The target was a putative TetR-family transcriptional regulator from Nocardia. Its binding site spanned helices and loops, mixing nonpolar patches with many charged side chains.

Target sequence: MPGRKAQAARNDGIILAAARAVFLADANAPIAAVAERAGVGISALYRRYPSKEVLLRTLCHEGLRRYNLEADAALEDPDGWQALVGFLERVVDADVHSLTVHLAGTFTPDESMLPDVLHAGEVNTELVRRARGTGKLRPDVTAEDLGLVLESCAAISMPDPARTAQLRRRVLAMLIAGLTVEGDLPGPPPAPGEFAWRWERR

The starting design was an 81-residue minibinder: GYLERAFATADAIIELYKEDKITDDELQDLLDQLIQAVLDTDDPDVTAEQRERAARRLSRRVAFMGVVHRGKRRKRREANN

In silico complex, binder last:
């Protein structure tokens, strides 16, 4: 009996990992490509994820949960600056934001995602508030600017995944250094909710 | 308190929108009015930080629910064609 639950959980993880790889390479890929990569029968895949839309929504929602998990963990660091830096590094390393940048808009989002969307906004606000309290974060950066940092890193995509990870960390290092520099940033920061357009079905 | 009522007001606006009783433009106008009221409140139990955090949360809530509902309208139109 315990083995059945453990096998089901492994199968979900395998399917979602395969879906991530297939759809980040080609958002228009057929769901059959996911089944092939995951090593599962297509009928078994459809029993768990009745449509490509459900699979995409589940995949992106898991990315959002991972984001929130990393943010919640970062908030346990008593050093507000290191909490922010460590958070950004772990999110970039886990390649969490690529799902939002590349796959949001390929499905209709669902109201059930709202609590995690709102939580992400709250943890971004708290990470920036605590970092500002250290004196290291430039005063004109807002919680919404974290989206710009993460989108900038996620836009980098090389054919070699190892090289992609290296370049994303290189850009992140430049951006983190820029977060401590005095001066005036041009234009207003993104408005709260402005990145919701990503989820608009295209 | 004041902020709890502000969020209840946003939920009511969102429900009217989900029922198609107000347009996309009316949703945004009502949201803008609510956010301005929150930022301008003189309620002694609400700090400036709390006002700004509430305004951000209201904006995110309405923006995402707008996307969800527009997506549902699009699917209905596509199913009917």
């Amino acid at each position: 009996m315990p083995g059945r639950k453990a096998q089901a959980a492994r199968n979900d993880g395998i399917i979602l990992a395969a879906a991530r790889a297939v759809f980040l390479a080609d958002a228009n890929a057929p769901i059959a490509a996911v089944a092939e990569r995951a090593g599962v029968g297509i009928s078994a895949l459809y029993r768990r994820y009745p449509s490509k839309e459900v699979l995409l929504r589940t995949l992106c929602h898991e990315g959002l949960r991972r984001y929130n998990l990393e943010a919640d963990a970062a908030l346990e660091d008593p050093d507000g600056w290191q909490a922010l830096v460590g958070f950004l590094e772990r999110v970039v390393d886990a390649d969490v934001h690529s799902l939002t940048v590349h796959l949001a808009g390929t499905f209709t989002p669902d109201e059930s995602m709202l609590p995690d969307v709102l939580h992400a906004g709250e943890v971004n606000t708290e990470l920036v508030r605590r970092a500002r309290g250290t004196g290291k974060l430039r005063p004109d950066v807002t919680a919404e600017d974290l989206g710009l940092v993460l989108e900038s890193c996620a836009a980098i995509s090389m054919p070699d995944p190892a090289r992609t990870a290296q370049l994303r960390r290189r850009v992140l290092a430049m951006l983190i250094a820029g977060l401590t520099v005095e001066g005036d940033l041009p234009g207003p920061p993104p408005a709260p909710g402005e990145f919701a357009w990503r989820w608009e079905r295209r | 308190g004041y902020l709890e009522r502000a969020f209840a007001t946003a939920d009511a606006i969102i429900e009217l929108y989900k029922e198609d009783k107000i347009t996309d433009d009316e949703l945004q106008d009502l949201l803008d009015q609510l956010i301005q009221a929150v930022l301008d409140t003189d309620d002694p139990d609400v700090t400036a930080e709390q006002r700004e955090r509430a305004a951000r949360r209201l904006s995110r809530r309405v923006a995402f629910m707008g996307v969800v509902h527009r997506g549902k309208r699009r699917k209905r139109r596509e199913a009917n064609n």

Structures and binding outcomes were all computed, and nothing was measured in a lab. Each variant was made from, and compared with, the best binder so far, called the working design.

## Variant 1: S59M

S59, on the binder's third helix, rested against target P192. S59M rendered the binder far less potent in predicted binding and was dropped. No reliable binding pose emerged, perhaps because methionine needed more room than this spot offered.

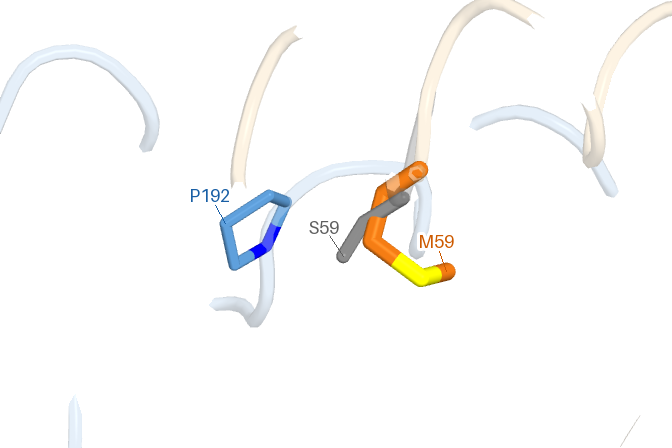
S59M overlaid on the earlier pose near target P192, with the old side chain gray, the new one orange and target residues blue. Dashes in these pictures mark polar contacts in a single prediction; some don't hold up in repeat predictions, and the text doesn't count them.

## Variant 2: V67P/K75E

Further along that helix, V67 nestled against target P109, A196, W199 and E200. Binder K75 formed a salt bridge with target E53, touched T108 and lay near the target's like-charged R57. With V67P/K75E adopted, the target was expected to be held far more weakly, so the pair was rejected. The binder could not be placed with confidence, plausibly because proline disrupted the helix.

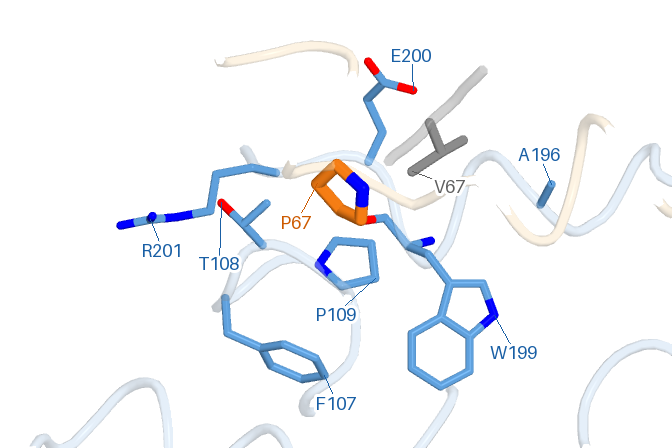
V67P overlaid on the earlier pose near target P109, A196, W199 and E200.

## Variant 3: K75E

The lysine beside target E53, R57 and T108 was next swapped alone. Introducing K75E raised predicted affinity, and this became the working design. Glutamate hydrogen-bonded to target T108, which, along with relief from repulsion by target R57, may have outweighed its closeness to acidic E53. The result also pointed to proline as the previous variant's problem.

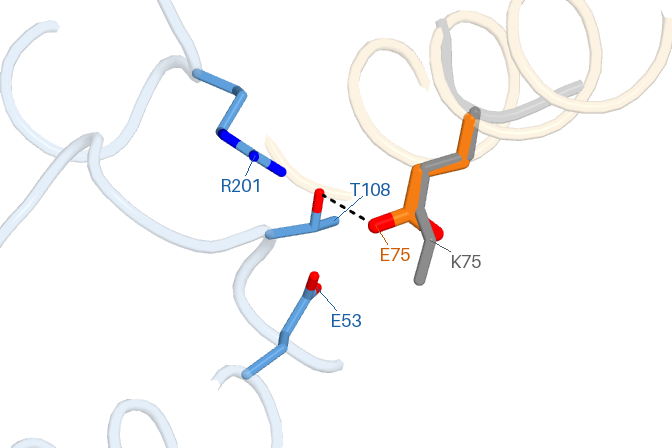
K75E beside target E53, T108 and R201.

## Variant 4: E75Y

Tyrosine replaced the glutamate bonded to target T108. Following E75Y, the binder was predicted to bind far less tightly, so glutamate stayed. With no dependable pose to inspect, a poor fit for the bulky ring was only a guess.

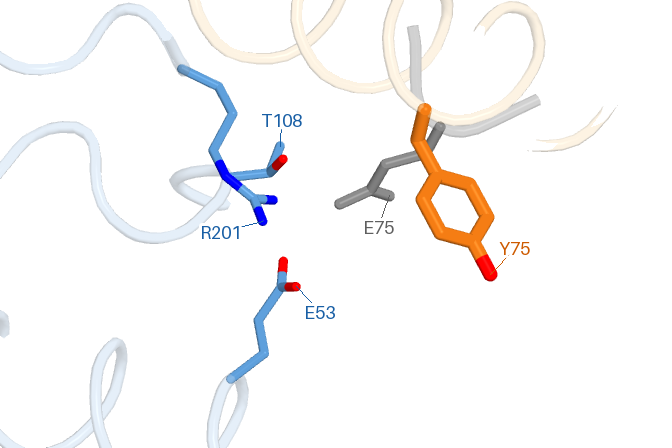
E75Y overlaid on the earlier pose near target E53, T108 and R201.

## Variant 5: F64R

F64, on the third helix, lay against target P109, M113, L114 and V117. With F64R, the modelled binder bound far less avidly, and the swap was discarded. No convincing pose remained. Arginine probably put a charge where the nonpolar patch suited an oily ring.

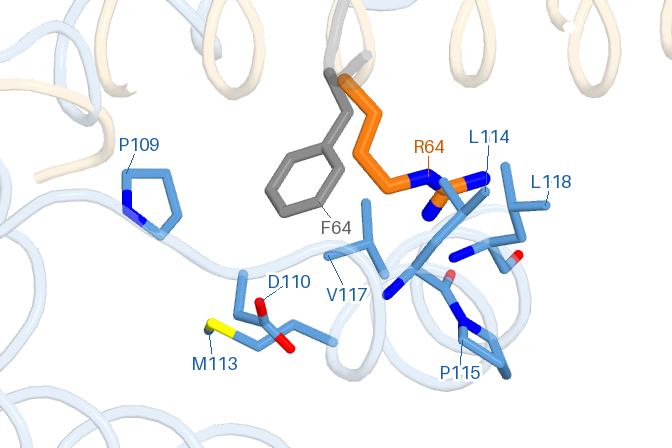
F64R overlaid on the earlier pose among target P109, M113, L114 and V117.

## Variant 6: D32N

D32, on the binder's second helix, had no lasting contact with the target. D32N rendered the binder more potent in predicted binding and joined the working design. Asparagine removed a negative charge but found no target partner either, so the contacts did not explain the gain.

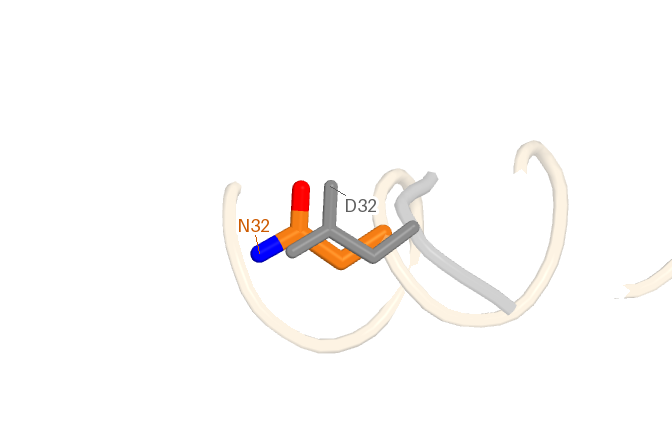
D32N, with no target residue near enough to draw.

## Variant 7: R53M

Binder R53, on the third helix, formed a salt bridge with target E122. With R53M in place, the target was expected to be held about equally tightly, and arginine was retained. Methionine leaned on target E122 and T125, so packing may have offset the lost charge pair.

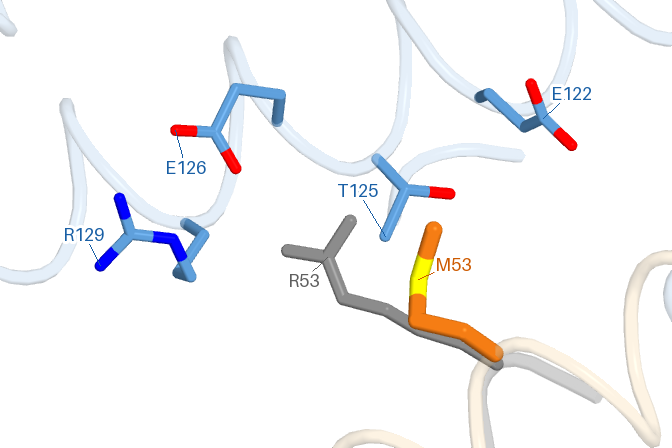
R53M near target E122, T125, E126 and R129.

## Variant 8: A63E/R70E

On the same helix, A63 sat against target G193, while binder R70 paired with target E200. Introducing A63E/R70E sharply lowered predicted affinity, and neither swap was kept. E63 still touched G193, but E70 had no steady partner, and neighbouring binder residues lost contacts with target E144 and P192. Crowding at the glycine or repulsion from E200 could have been responsible, but the swaps were not tested separately.

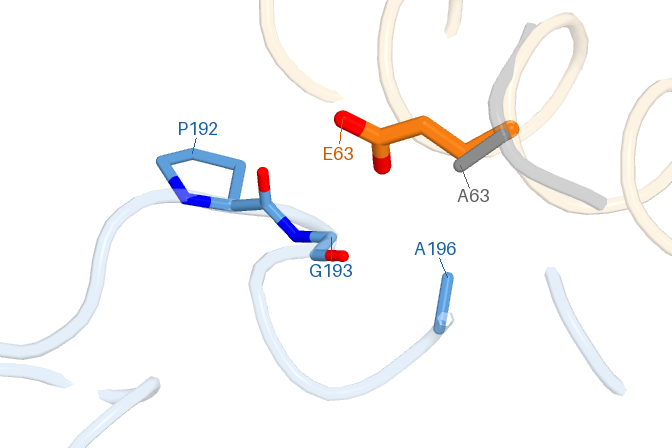
A63E beside target P192, G193 and A196.

## Variant 9: K18M/E75F

K18, on the binder's first helix, formed a salt bridge with target E111, and binder E75 hydrogen-bonded to target T108. Following K18M/E75F, computed binding was far weaker, and the pair was set aside. M18 only grazed E111, while F75 brushed target E53 and R201. Losing the polar interactions probably contributed.

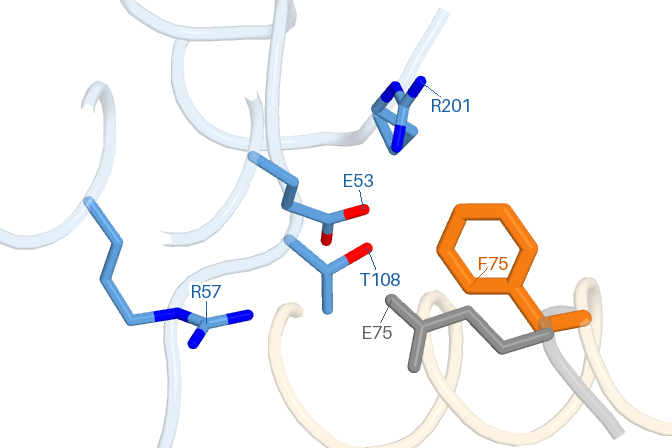
E75F, from the paired swap, near target E53, R57, T108 and R201.

## Variant 10: E75F

This time only the glutamate bonded to target T108 changed. With E75F, the binder was predicted to bind less avidly, so E75 remained. Phenylalanine made no lasting contact and could not supply the hydrogen bond. The drop was smaller than with K18M included, suggesting that binder K18 was useful too.

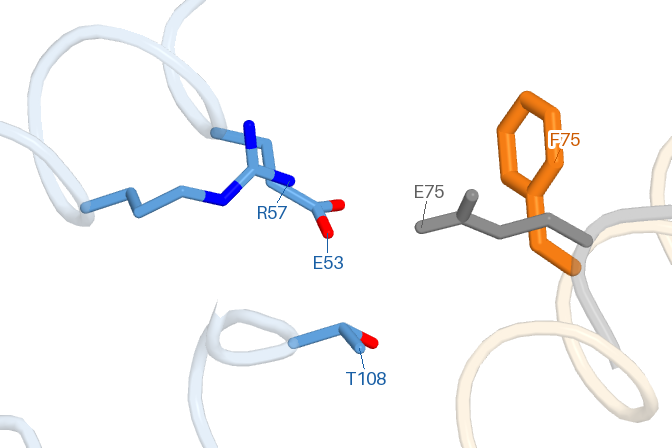
E75F alone, near target E53, R57 and T108.

## Variant 11: V67Y

Binder V67 was tucked against target P109, A196 and W199. V67Y rendered the modelled binder far less potent at binding and was rejected. Tyrosine reached target A196, W197, W199 and E200, but both it and binder V68 lost touch with P109. The larger ring may have pushed the helix off that loop, a cost that new salt bridges elsewhere apparently did not repay.

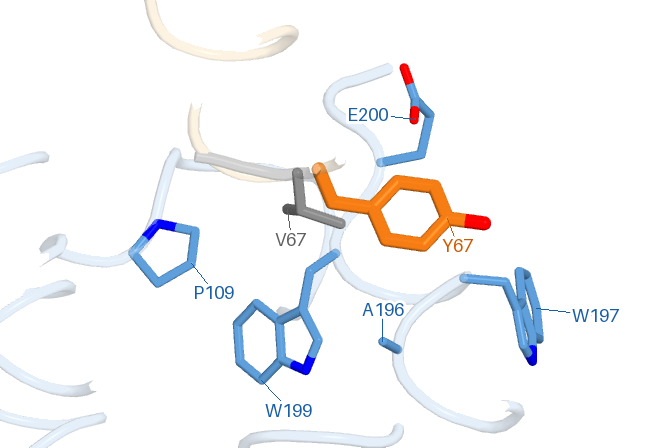
V67Y among target P109, A196, W197, W199 and E200.

## Variant 12: R56P/E75N

R56, on the third helix, paired with target E144 and touched P192, while binder E75 bonded to target T108. With R56P/E75N, the predicted hold on the target was about as tight as before, and the working design stood. Proline kept the P192 contact without the salt bridge, and asparagine kept the T108 hydrogen bond. That bond may have mattered more than charge at position 75, though the swaps could have offset each other.

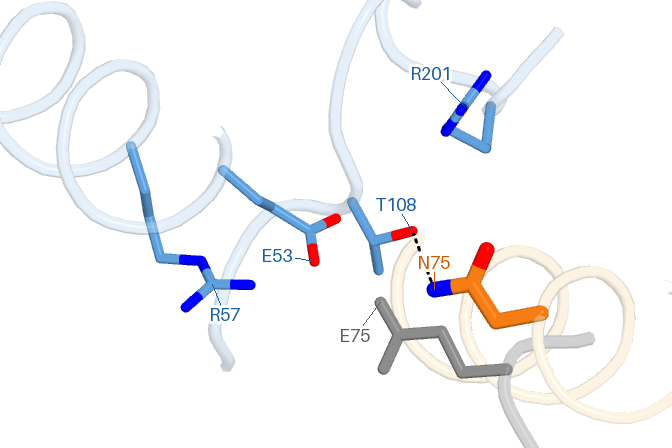
E75N near target E53, R57, T108 and R201.

## Variant 13: R60I/R61E

In the middle of the third helix, R60 touched target G121 and P192 and formed a salt bridge with E144. Binder R61 rested on target L114. Introducing R60I/R61E raised computed affinity, and both swaps were carried forward.

Isoleucine settled against target L118 and P192, glutamate kept the L114 contact, and binder K72 gained a salt bridge to target E111. A branched nonpolar side chain plausibly suited the leucine and proline, but neither swap could be credited alone.

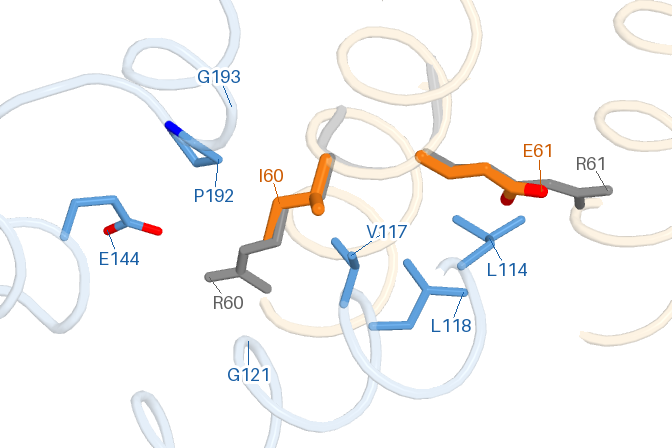
R60I/R61E near target L114, L118, G121, E144 and P192.

## Variant 14: E49L

E49, early in the third helix, only skimmed target R129. Following E49L, the binder was predicted to bind about as tightly as the working design, which stayed unchanged. Leucine found no steady partner, and binder R53 lost its salt bridge to target E122. Position 49 was probably too peripheral to matter much.

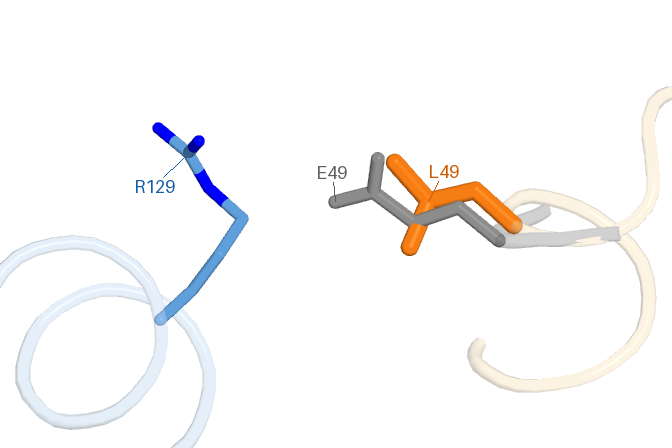
E49L near target R129.

## Variant 15: R56E

Binder R56 lay against target P192 and paired with E144. With R56E, modelled binding was much as before, and the swap was not taken up. Glutamate kept the P192 contact and hydrogen-bonded to target T125. This perhaps balanced its repulsion from E144 and the contacts that binder R53 lost with target E122 and T125.

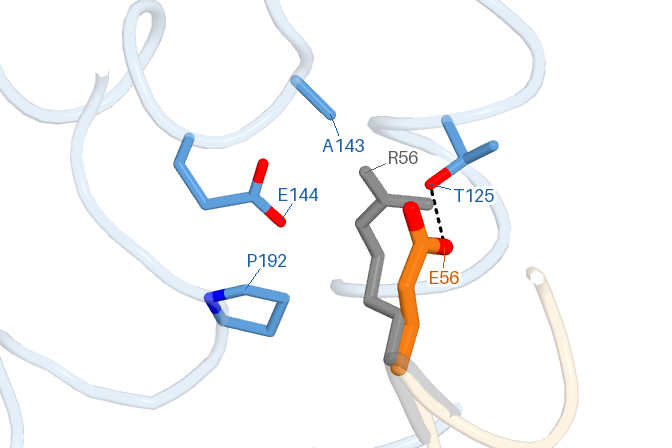
R56E near target T125, A143, E144 and P192.

## Variant 16: V68K

V68, on the third helix, touched target P109 and E111. V68K rendered the binder less potent in predicted binding, so valine stayed. Lysine kept E111 but lost P109, while binder M65 left target L114 and binder K72 lost its salt bridge to E111. The long, charged side chain probably unsettled the local packing.

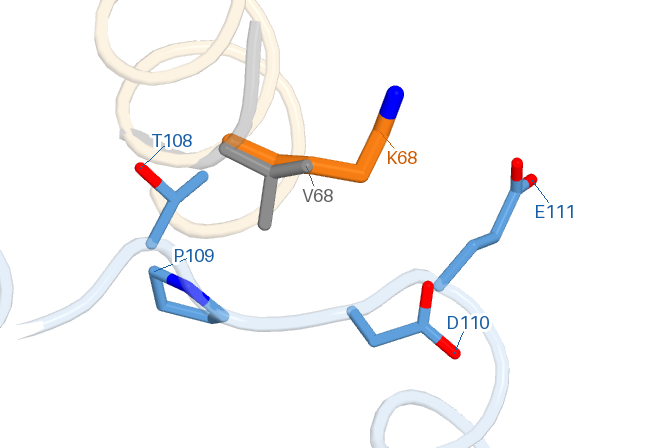
V68K near target T108, P109, D110 and E111.

## The resulting design

The best design was variant 13, carrying D32N/R60I/R61E/K75E. Its predicted binding was far better than the starting design's, and its interface was modelled with confidence.

Final sequence: GYLERAFATADAIIELYKEDKITDDELQDLLNQLIQAVLDTDDPDVTAEQRERAARRLSIEVAFMGVVHRGKRRERREANN

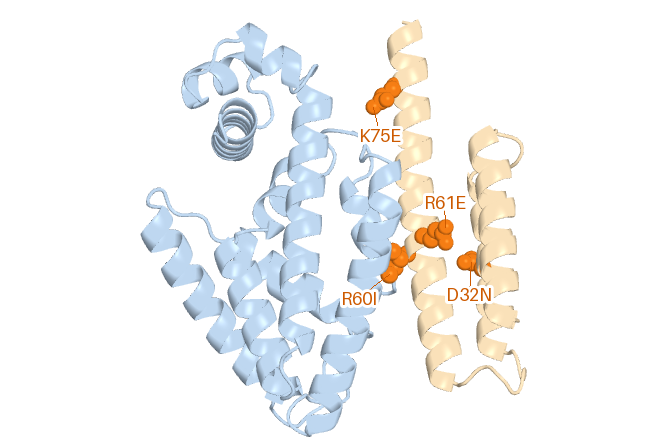
The final complex, with the target pale blue, the binder pale orange and side chains changed from the start as orange spheres.

## What this target wanted

The predictions favored a binder whose third helix laid nonpolar side chains along the site. Binder F64 covered target P109, M113, L114 and V117, with binder M65 alongside, while compact valines at 67 and 68 met target P109. Isoleucine at 60, facing target L118 and P192, was favored together with glutamate at 61. Small residues appeared to suit position 59 and, less certainly, 63.

Around that core, the predictions favored a modest polar side chain at 75 that could hydrogen-bond to target T108. Glutamate did so, and in the final model also paired with target R57. Binder K18 and R70, opposite target E111 and E200, seemed worth keeping positive, although both were changed only in paired swaps. Asparagine at 32 helped for unclear reasons, and positions 49, 53 and 56 tolerated the swaps tried.

The changes to avoid, by these predictions, were arginine at 64, lysine at 68, proline or tyrosine at 67, methionine at 59 and aromatic rings at 75.